# Nanobody design against a 4a-hydroxytetrahydrobiopterin dehydratase

Target, from unclassified Verrucomicrobiota: MTTTTSSASAEATEEVPQGWTLGPGGLRRELEFKNFAQALAFVVLAGRRAEAADHHPDVDIRWNKVTLALMTHSKGRVTAADYAMARELNGIALEDAVALAPVILAPEGIPLES

Starting nanobody (numbered sequentially): QVQLQESGGGLVQAGGSLRLSCAASGTTSGILNMGWYRQAPGKEREFVATILRSGITFYADSVKGRFTISRDNAKNTVYLQMNSLKPEDTAVYYCAVLRLLDRRTQDTYYYWGQGTQVTVSS

All structures and binding effects described here are model predictions, not experimental findings.

## Step 1: Asn33Lys and Asp107Ser

In the nanobody's CDR1, Asn33 hydrogen-bonded to the backbone of target Glu95 and lay against Ala99, while Asp107 in CDR3 formed a salt bridge with target Lys34. Predicted binding was far weaker than for the starting design, which remained the incumbent. No reliable pose emerged, and either the long lysine or the lost charge pair could have been responsible.

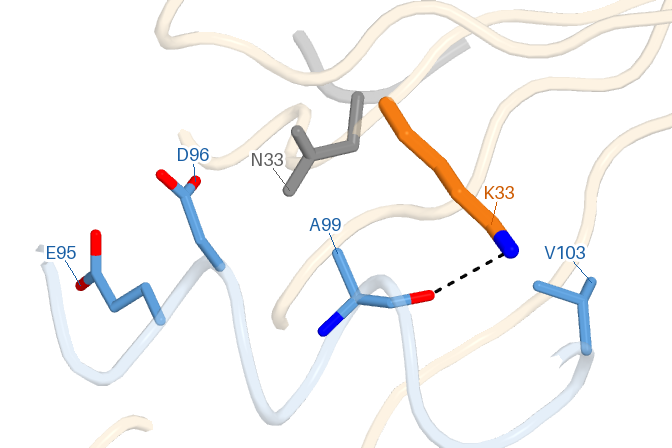
Asn33Lys near target Glu95, Asp96 and Ala99, with the old side chain gray, the new one orange and target residues blue. Throughout, dashed lines are the polar contacts of just the one model drawn; the text counts only contacts that most of the models share.

## Step 2: Thr57Val

Thr57 in CDR2 hydrogen-bonded through its backbone to target Arg48. Predicted binding was essentially unchanged, and the incumbent stayed. Valine made no consistent contact, suggesting that the bond contributed little.

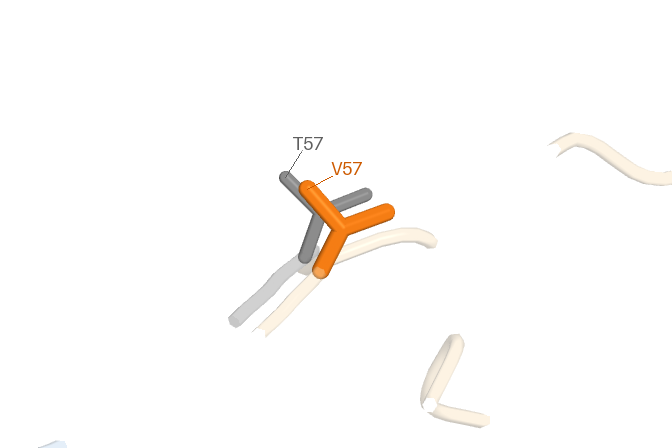
Thr57Val, with no target residue close enough to draw.

## Step 3: Thr108Ser and Tyr109Phe

These CDR3 residues rested on target Val98 and Ser114, respectively. The modelled interface held level, and neither mutation was kept. Serine only grazed Val98 and phenylalanine only grazed target Glu113, so the original contacts were probably minor.

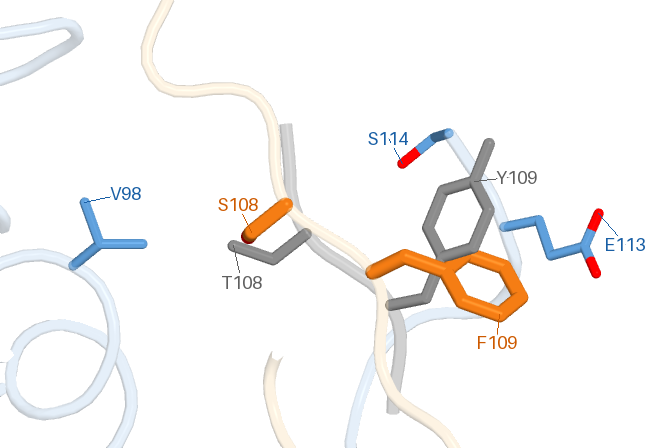
Thr108Ser and Tyr109Phe with target Val98, Glu113 and Ser114.

## Step 4: Tyr110Ser

Tyr110 in CDR3 packed against target Ile110. The variant was inferior by the score and was dropped. Serine merely brushed target Glu113, and was likely too small and polar to replace the ring's cover of the isoleucine.

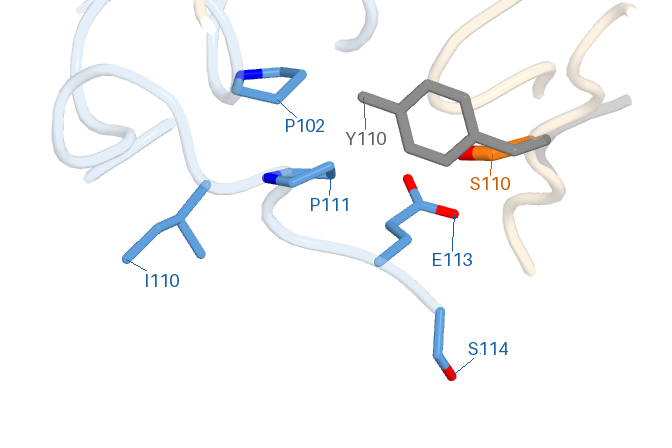
Tyr110Ser with target Ile110, Pro111 and Glu113.

## Step 5: Asn33Phe

This mutation put an aromatic ring in place of the asparagine that met target Glu95 and Ala99. Predicted binding was reduced, leaving the incumbent in place. The model found no dependable pose, perhaps because the ring was too bulky so close to the target helix.

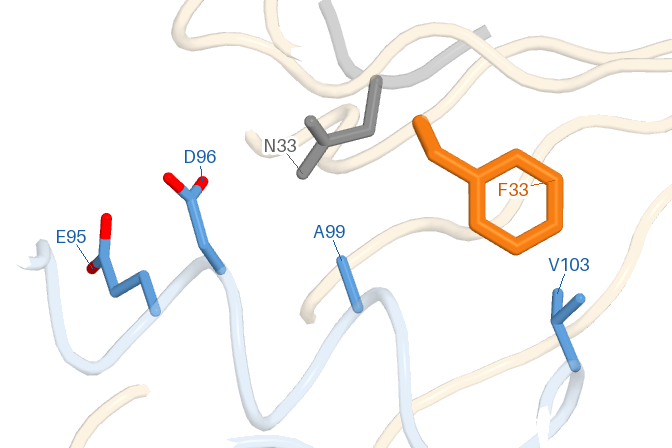
Asn33Phe near target Glu95, Asp96 and Ala99.

## Step 6: Leu52Lys and Thr105Phe

Leu52 in CDR2 leaned on target Asp96, and Thr105 in CDR3 scarcely reached target Lys34. The modelled interface deteriorated sharply, and the pair was discarded. The pose became uncertain. Burying lysine's charge may have been costly despite the nearby aspartate, but its effect was not isolated.

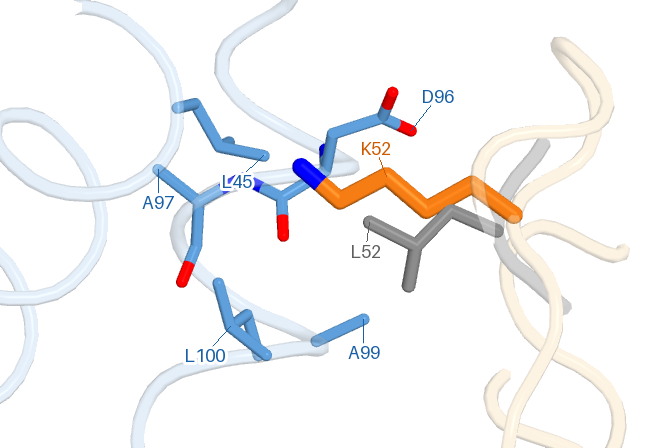
Leu52Lys laid onto the earlier pose, near target Leu45, Asp96 and Leu100.

## Step 7: Gln106Leu

Gln106 in CDR3 hydrogen-bonded to the backbone of target Lys34 and packed against that residue and Leu94. Predicted binding was stronger, and the variant became the incumbent. Leucine met target Val98, binder Leu32 gained contact with target Val98 and Ala99, and binder Asn33 moved its hydrogen bond to the Ala99 backbone. A nonpolar side chain probably suited this largely hydrophobic patch better than an amide.

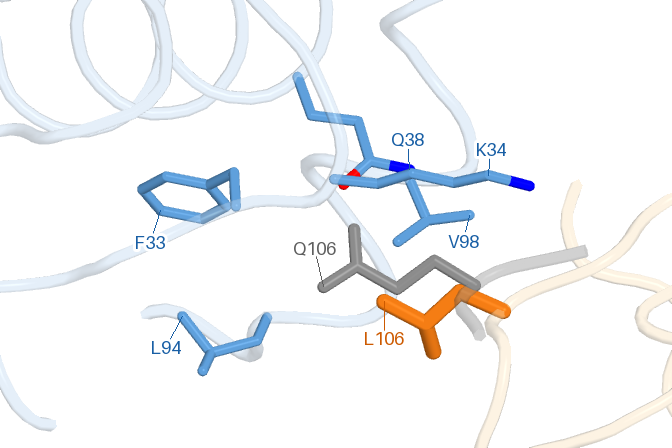
Gln106Leu with target Phe33, Lys34, Leu94 and Val98.

## Step 8: Ser54Pro and Phe58Ala

In CDR2, Ser54 hydrogen-bonded to target Asp96, while Phe58 covered target Leu45, Arg48 and Leu100. The pair proved inferior by the score and was not kept. The pose shifted, with proline resting on Asp96 and alanine reaching only target Val103. Losing the ring's broad packing was a plausible cause, though the hydrogen bond went too.

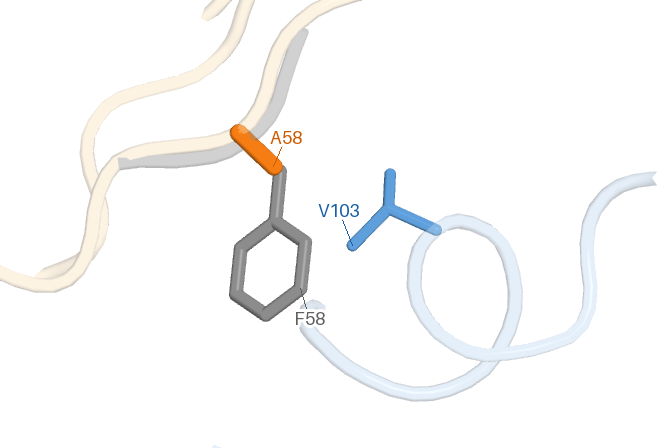
Phe58Ala near target Val103, with the old binder laid onto the new pose.

## Step 9: Asn33Pro and Ile56Asp

Asn33 now bonded to the backbone of target Ala99, and Ile56 in CDR2 only skimmed target Leu45, Arg48 and Asp96. The modelled interface improved, and both mutations entered the incumbent. In a shifted pose, proline packed against target Glu95 and Ala99, and aspartate formed a salt bridge with Arg48. A compact ring and a complementary charge may both have helped.

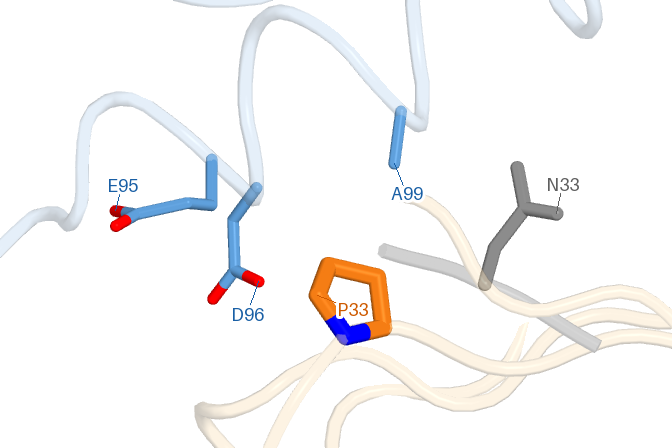
Asn33Pro with target Glu95, Asp96 and Ala99.

## Step 10: Arg103Phe and Leu106Val

Arg103 in CDR3 paired with target Glu95, and Leu106 by now sat against target Phe33, Gln38 and Leu94. Predicted binding was weaker, so the incumbent stood. Phenylalanine hardly reached Leu94, and the shorter valine lost Gln38. Either the missing charge or the thinner packing could have mattered.

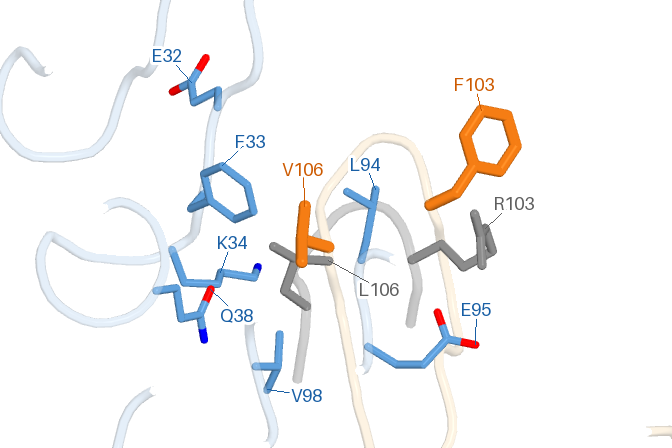
Arg103Phe and Leu106Val with target Phe33, Gln38, Leu94 and Glu95.

## Step 11: Asp56Ile and Thr108Lys

Asp56 held the salt bridge to target Arg48, and Thr108 touched target Val98. The modelled interface deteriorated, and both mutations were set aside. The pose moved, and isoleucine simply lay against Arg48. Lysine kept Val98 and gained a salt bridge to target Glu113, which apparently did not make up for the one lost.

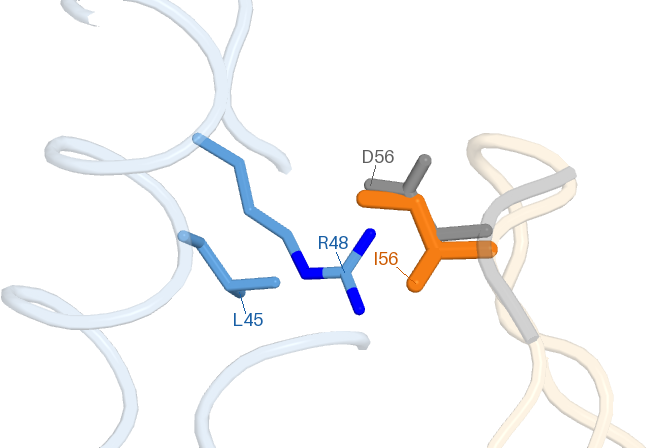
Asp56Ile with target Leu45 and Arg48.

## Step 12: Thr108Ile

The threonine on target Val98 was next exchanged for a larger, nonpolar residue. Predicted binding was about the same, and threonine was retained. Isoleucine made the same contact, suggesting that extra hydrophobic bulk offered little here.

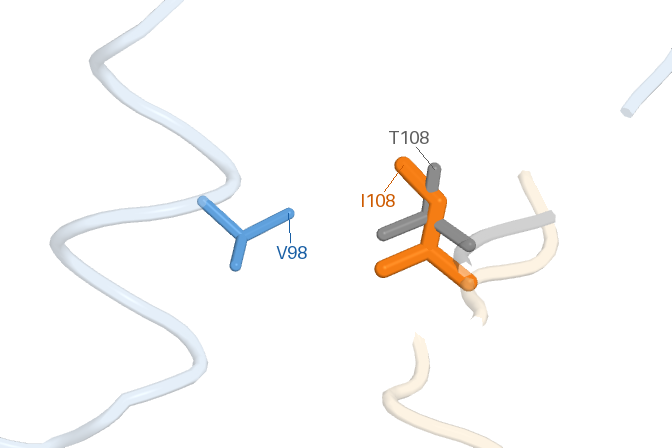
Thr108Ile with target Val98.

## Step 13: Leu52Arg and Leu106Arg

Leu52 bordered target Asp96, and Leu106 lay on target Phe33, Gln38 and Leu94. The variant was far inferior by the score and was rejected. It could not be placed reliably. Long, charged side chains probably fitted poorly at one or both leucine sites, echoing step 6.

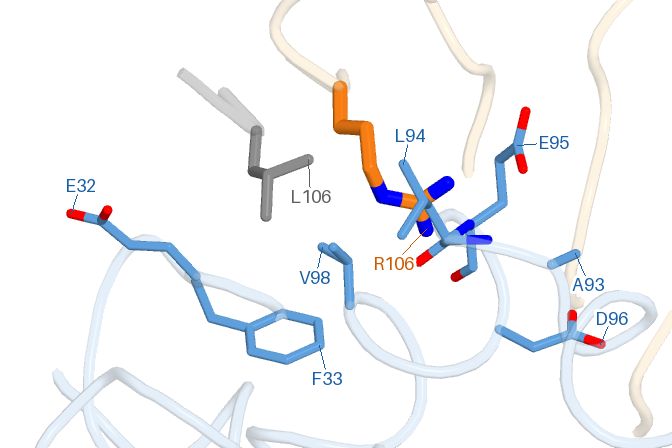
Leu106Arg laid onto the earlier pose, near target Phe33, Leu94 and Val98.

## Step 14: Asp56Trp

Here the aspartate paired with target Arg48 was replaced on its own. Predicted binding was reduced, and Asp56 stayed. Tryptophan packed against target Leu45 and Arg48 but could form no salt bridge. Together with step 11, this suggested that charge mattered more than bulk at this position.

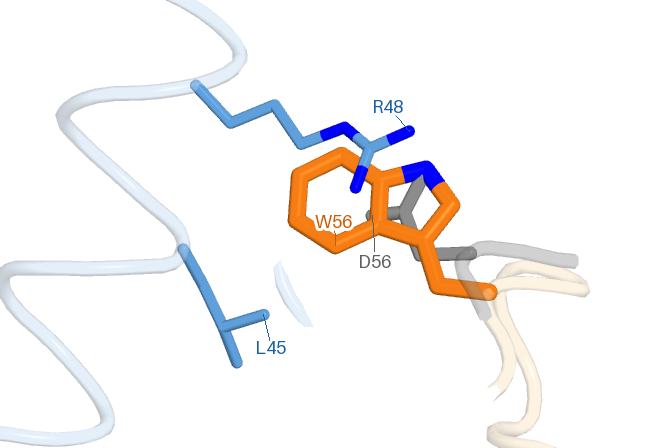
Asp56Trp with target Leu45 and Arg48.

## Step 15: Pro33Ile and Thr108Lys

Pro33 nestled against target Glu95 and Ala99, and Thr108 against target Val98. Predicted binding was much weaker, and the incumbent remained. No trustworthy pose was found. Because Lys108 had allowed one in step 11, suspicion fell on isoleucine, the third larger residue at binder position 33 to coincide with an uncertain pose.

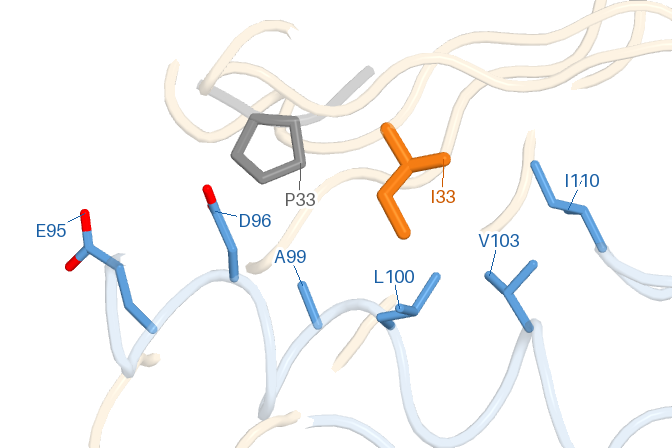
Pro33Ile near target Glu95, Asp96, Ala99 and Leu100.

## Step 16: Phe58Trp and Arg103Phe

Phe58 packed against target Arg48 and Leu100, while Arg103 bridged to target Glu95. The modelled interface deteriorated, and neither mutation was adopted. Tryptophan added target Val44 and Ile104, whereas phenylalanine only brushed target Leu94 and Glu95. Arg103Phe was shared with step 10, making it a suspect, though it was never tested alone.

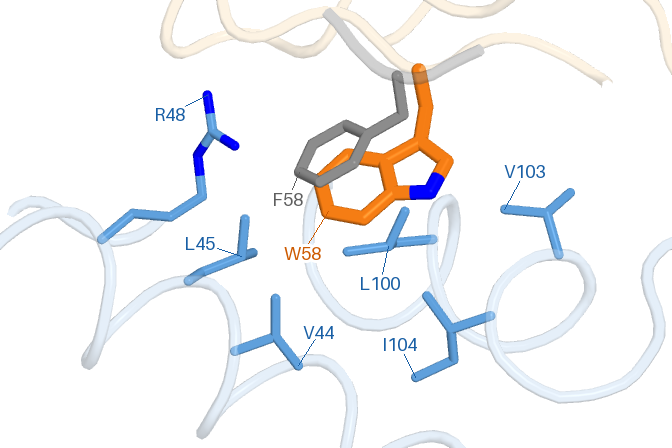
Phe58Trp with target Val44, Arg48, Leu100 and Ile104.

## Step 17: Arg103Lys

This mutation shortened the side chain paired with target Glu95 while keeping its charge. Predicted binding was effectively unchanged, and arginine stayed. Lysine lost the salt bridge and only grazed target Leu94. The bridge itself therefore seemed dispensable, although a positive charge nearby may still have helped.

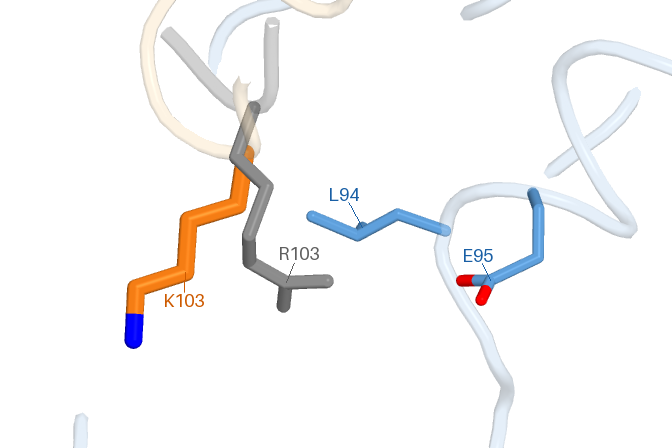
Arg103Lys with target Leu94 and Glu95.

## Step 18: Ser54Lys and Leu98Gln

Ser54 hydrogen-bonded through its backbone to target Asp96, and Leu98 in CDR3 touched target Val98 and Ala99. Predicted binding was improved, and this variant became the incumbent. Lysine kept the backbone bond and reached target Ala93, while glutamine retained only Ala99. Binder Arg53 lost its salt bridge to target Glu95, but binder Asp56 gained one to target Arg49, while also nearing the like-charged Asp96. The new bridge may have contributed, but neither mutation could be credited separately.

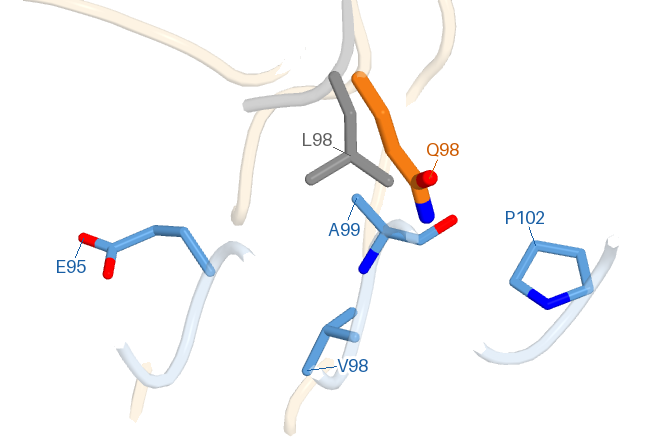
Leu98Gln with target Glu95, Val98 and Ala99.

## The final design

The best design carried Asn33Pro, Ser54Lys, Ile56Asp, Leu98Gln and Gln106Leu. Its predicted binding was far stronger than at the start, and its interface was modelled with confidence.

Final sequence: QVQLQESGGGLVQAGGSLRLSCAASGTTSGILPMGWYRQAPGKEREFVATILRKGDTFYADSVKGRFTISRDNAKNTVYLQMNSLKPEDTAVYYCAVQRLLDRRTLDTYYYWGQGTQVTVSS

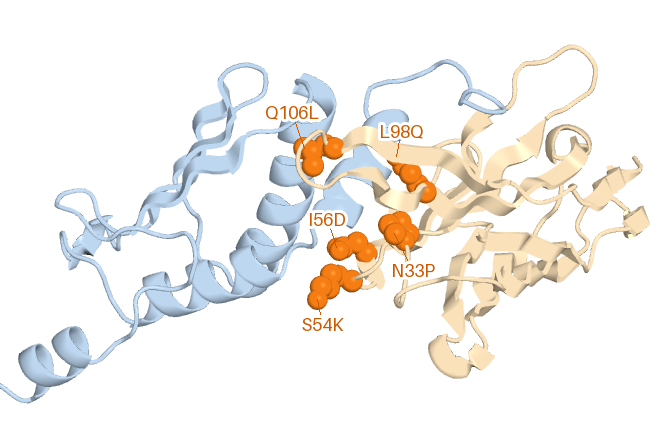
The final complex, with the target pale blue, the binder pale orange and side chains that differ from the start as orange spheres.

## What the predictions favored

The predictions favored hydrophobic cover of the target helices, bordered by matching charges. The best-supported binder choices were leucine at 106 for the patch around target Phe33 and Leu94, aspartate at 56 for target Arg48 and Arg49, and tyrosine at 110 over target Ile110. Position 33 appeared to need a compact residue, such as proline, against target Glu95 and Ala99.

Evidence from paired mutations also supported keeping the binder's Leu52, Phe58, Asp107 and a positive residue at 103. Binder Leu100 on target Leu94 and Val98, and framework Tyr37, Arg45, Phe47 and Trp112 on the target's C-terminal stretch, made contacts but were never varied. Positions 57, 108 and 109 tolerated modest changes.

The predictions argued against bulky residues at binder position 33, hydrophobic replacements for Asp56 and a small polar residue at 110. Less certainly, they disfavored long cationic side chains at 52 or 106 and phenylalanine at 103.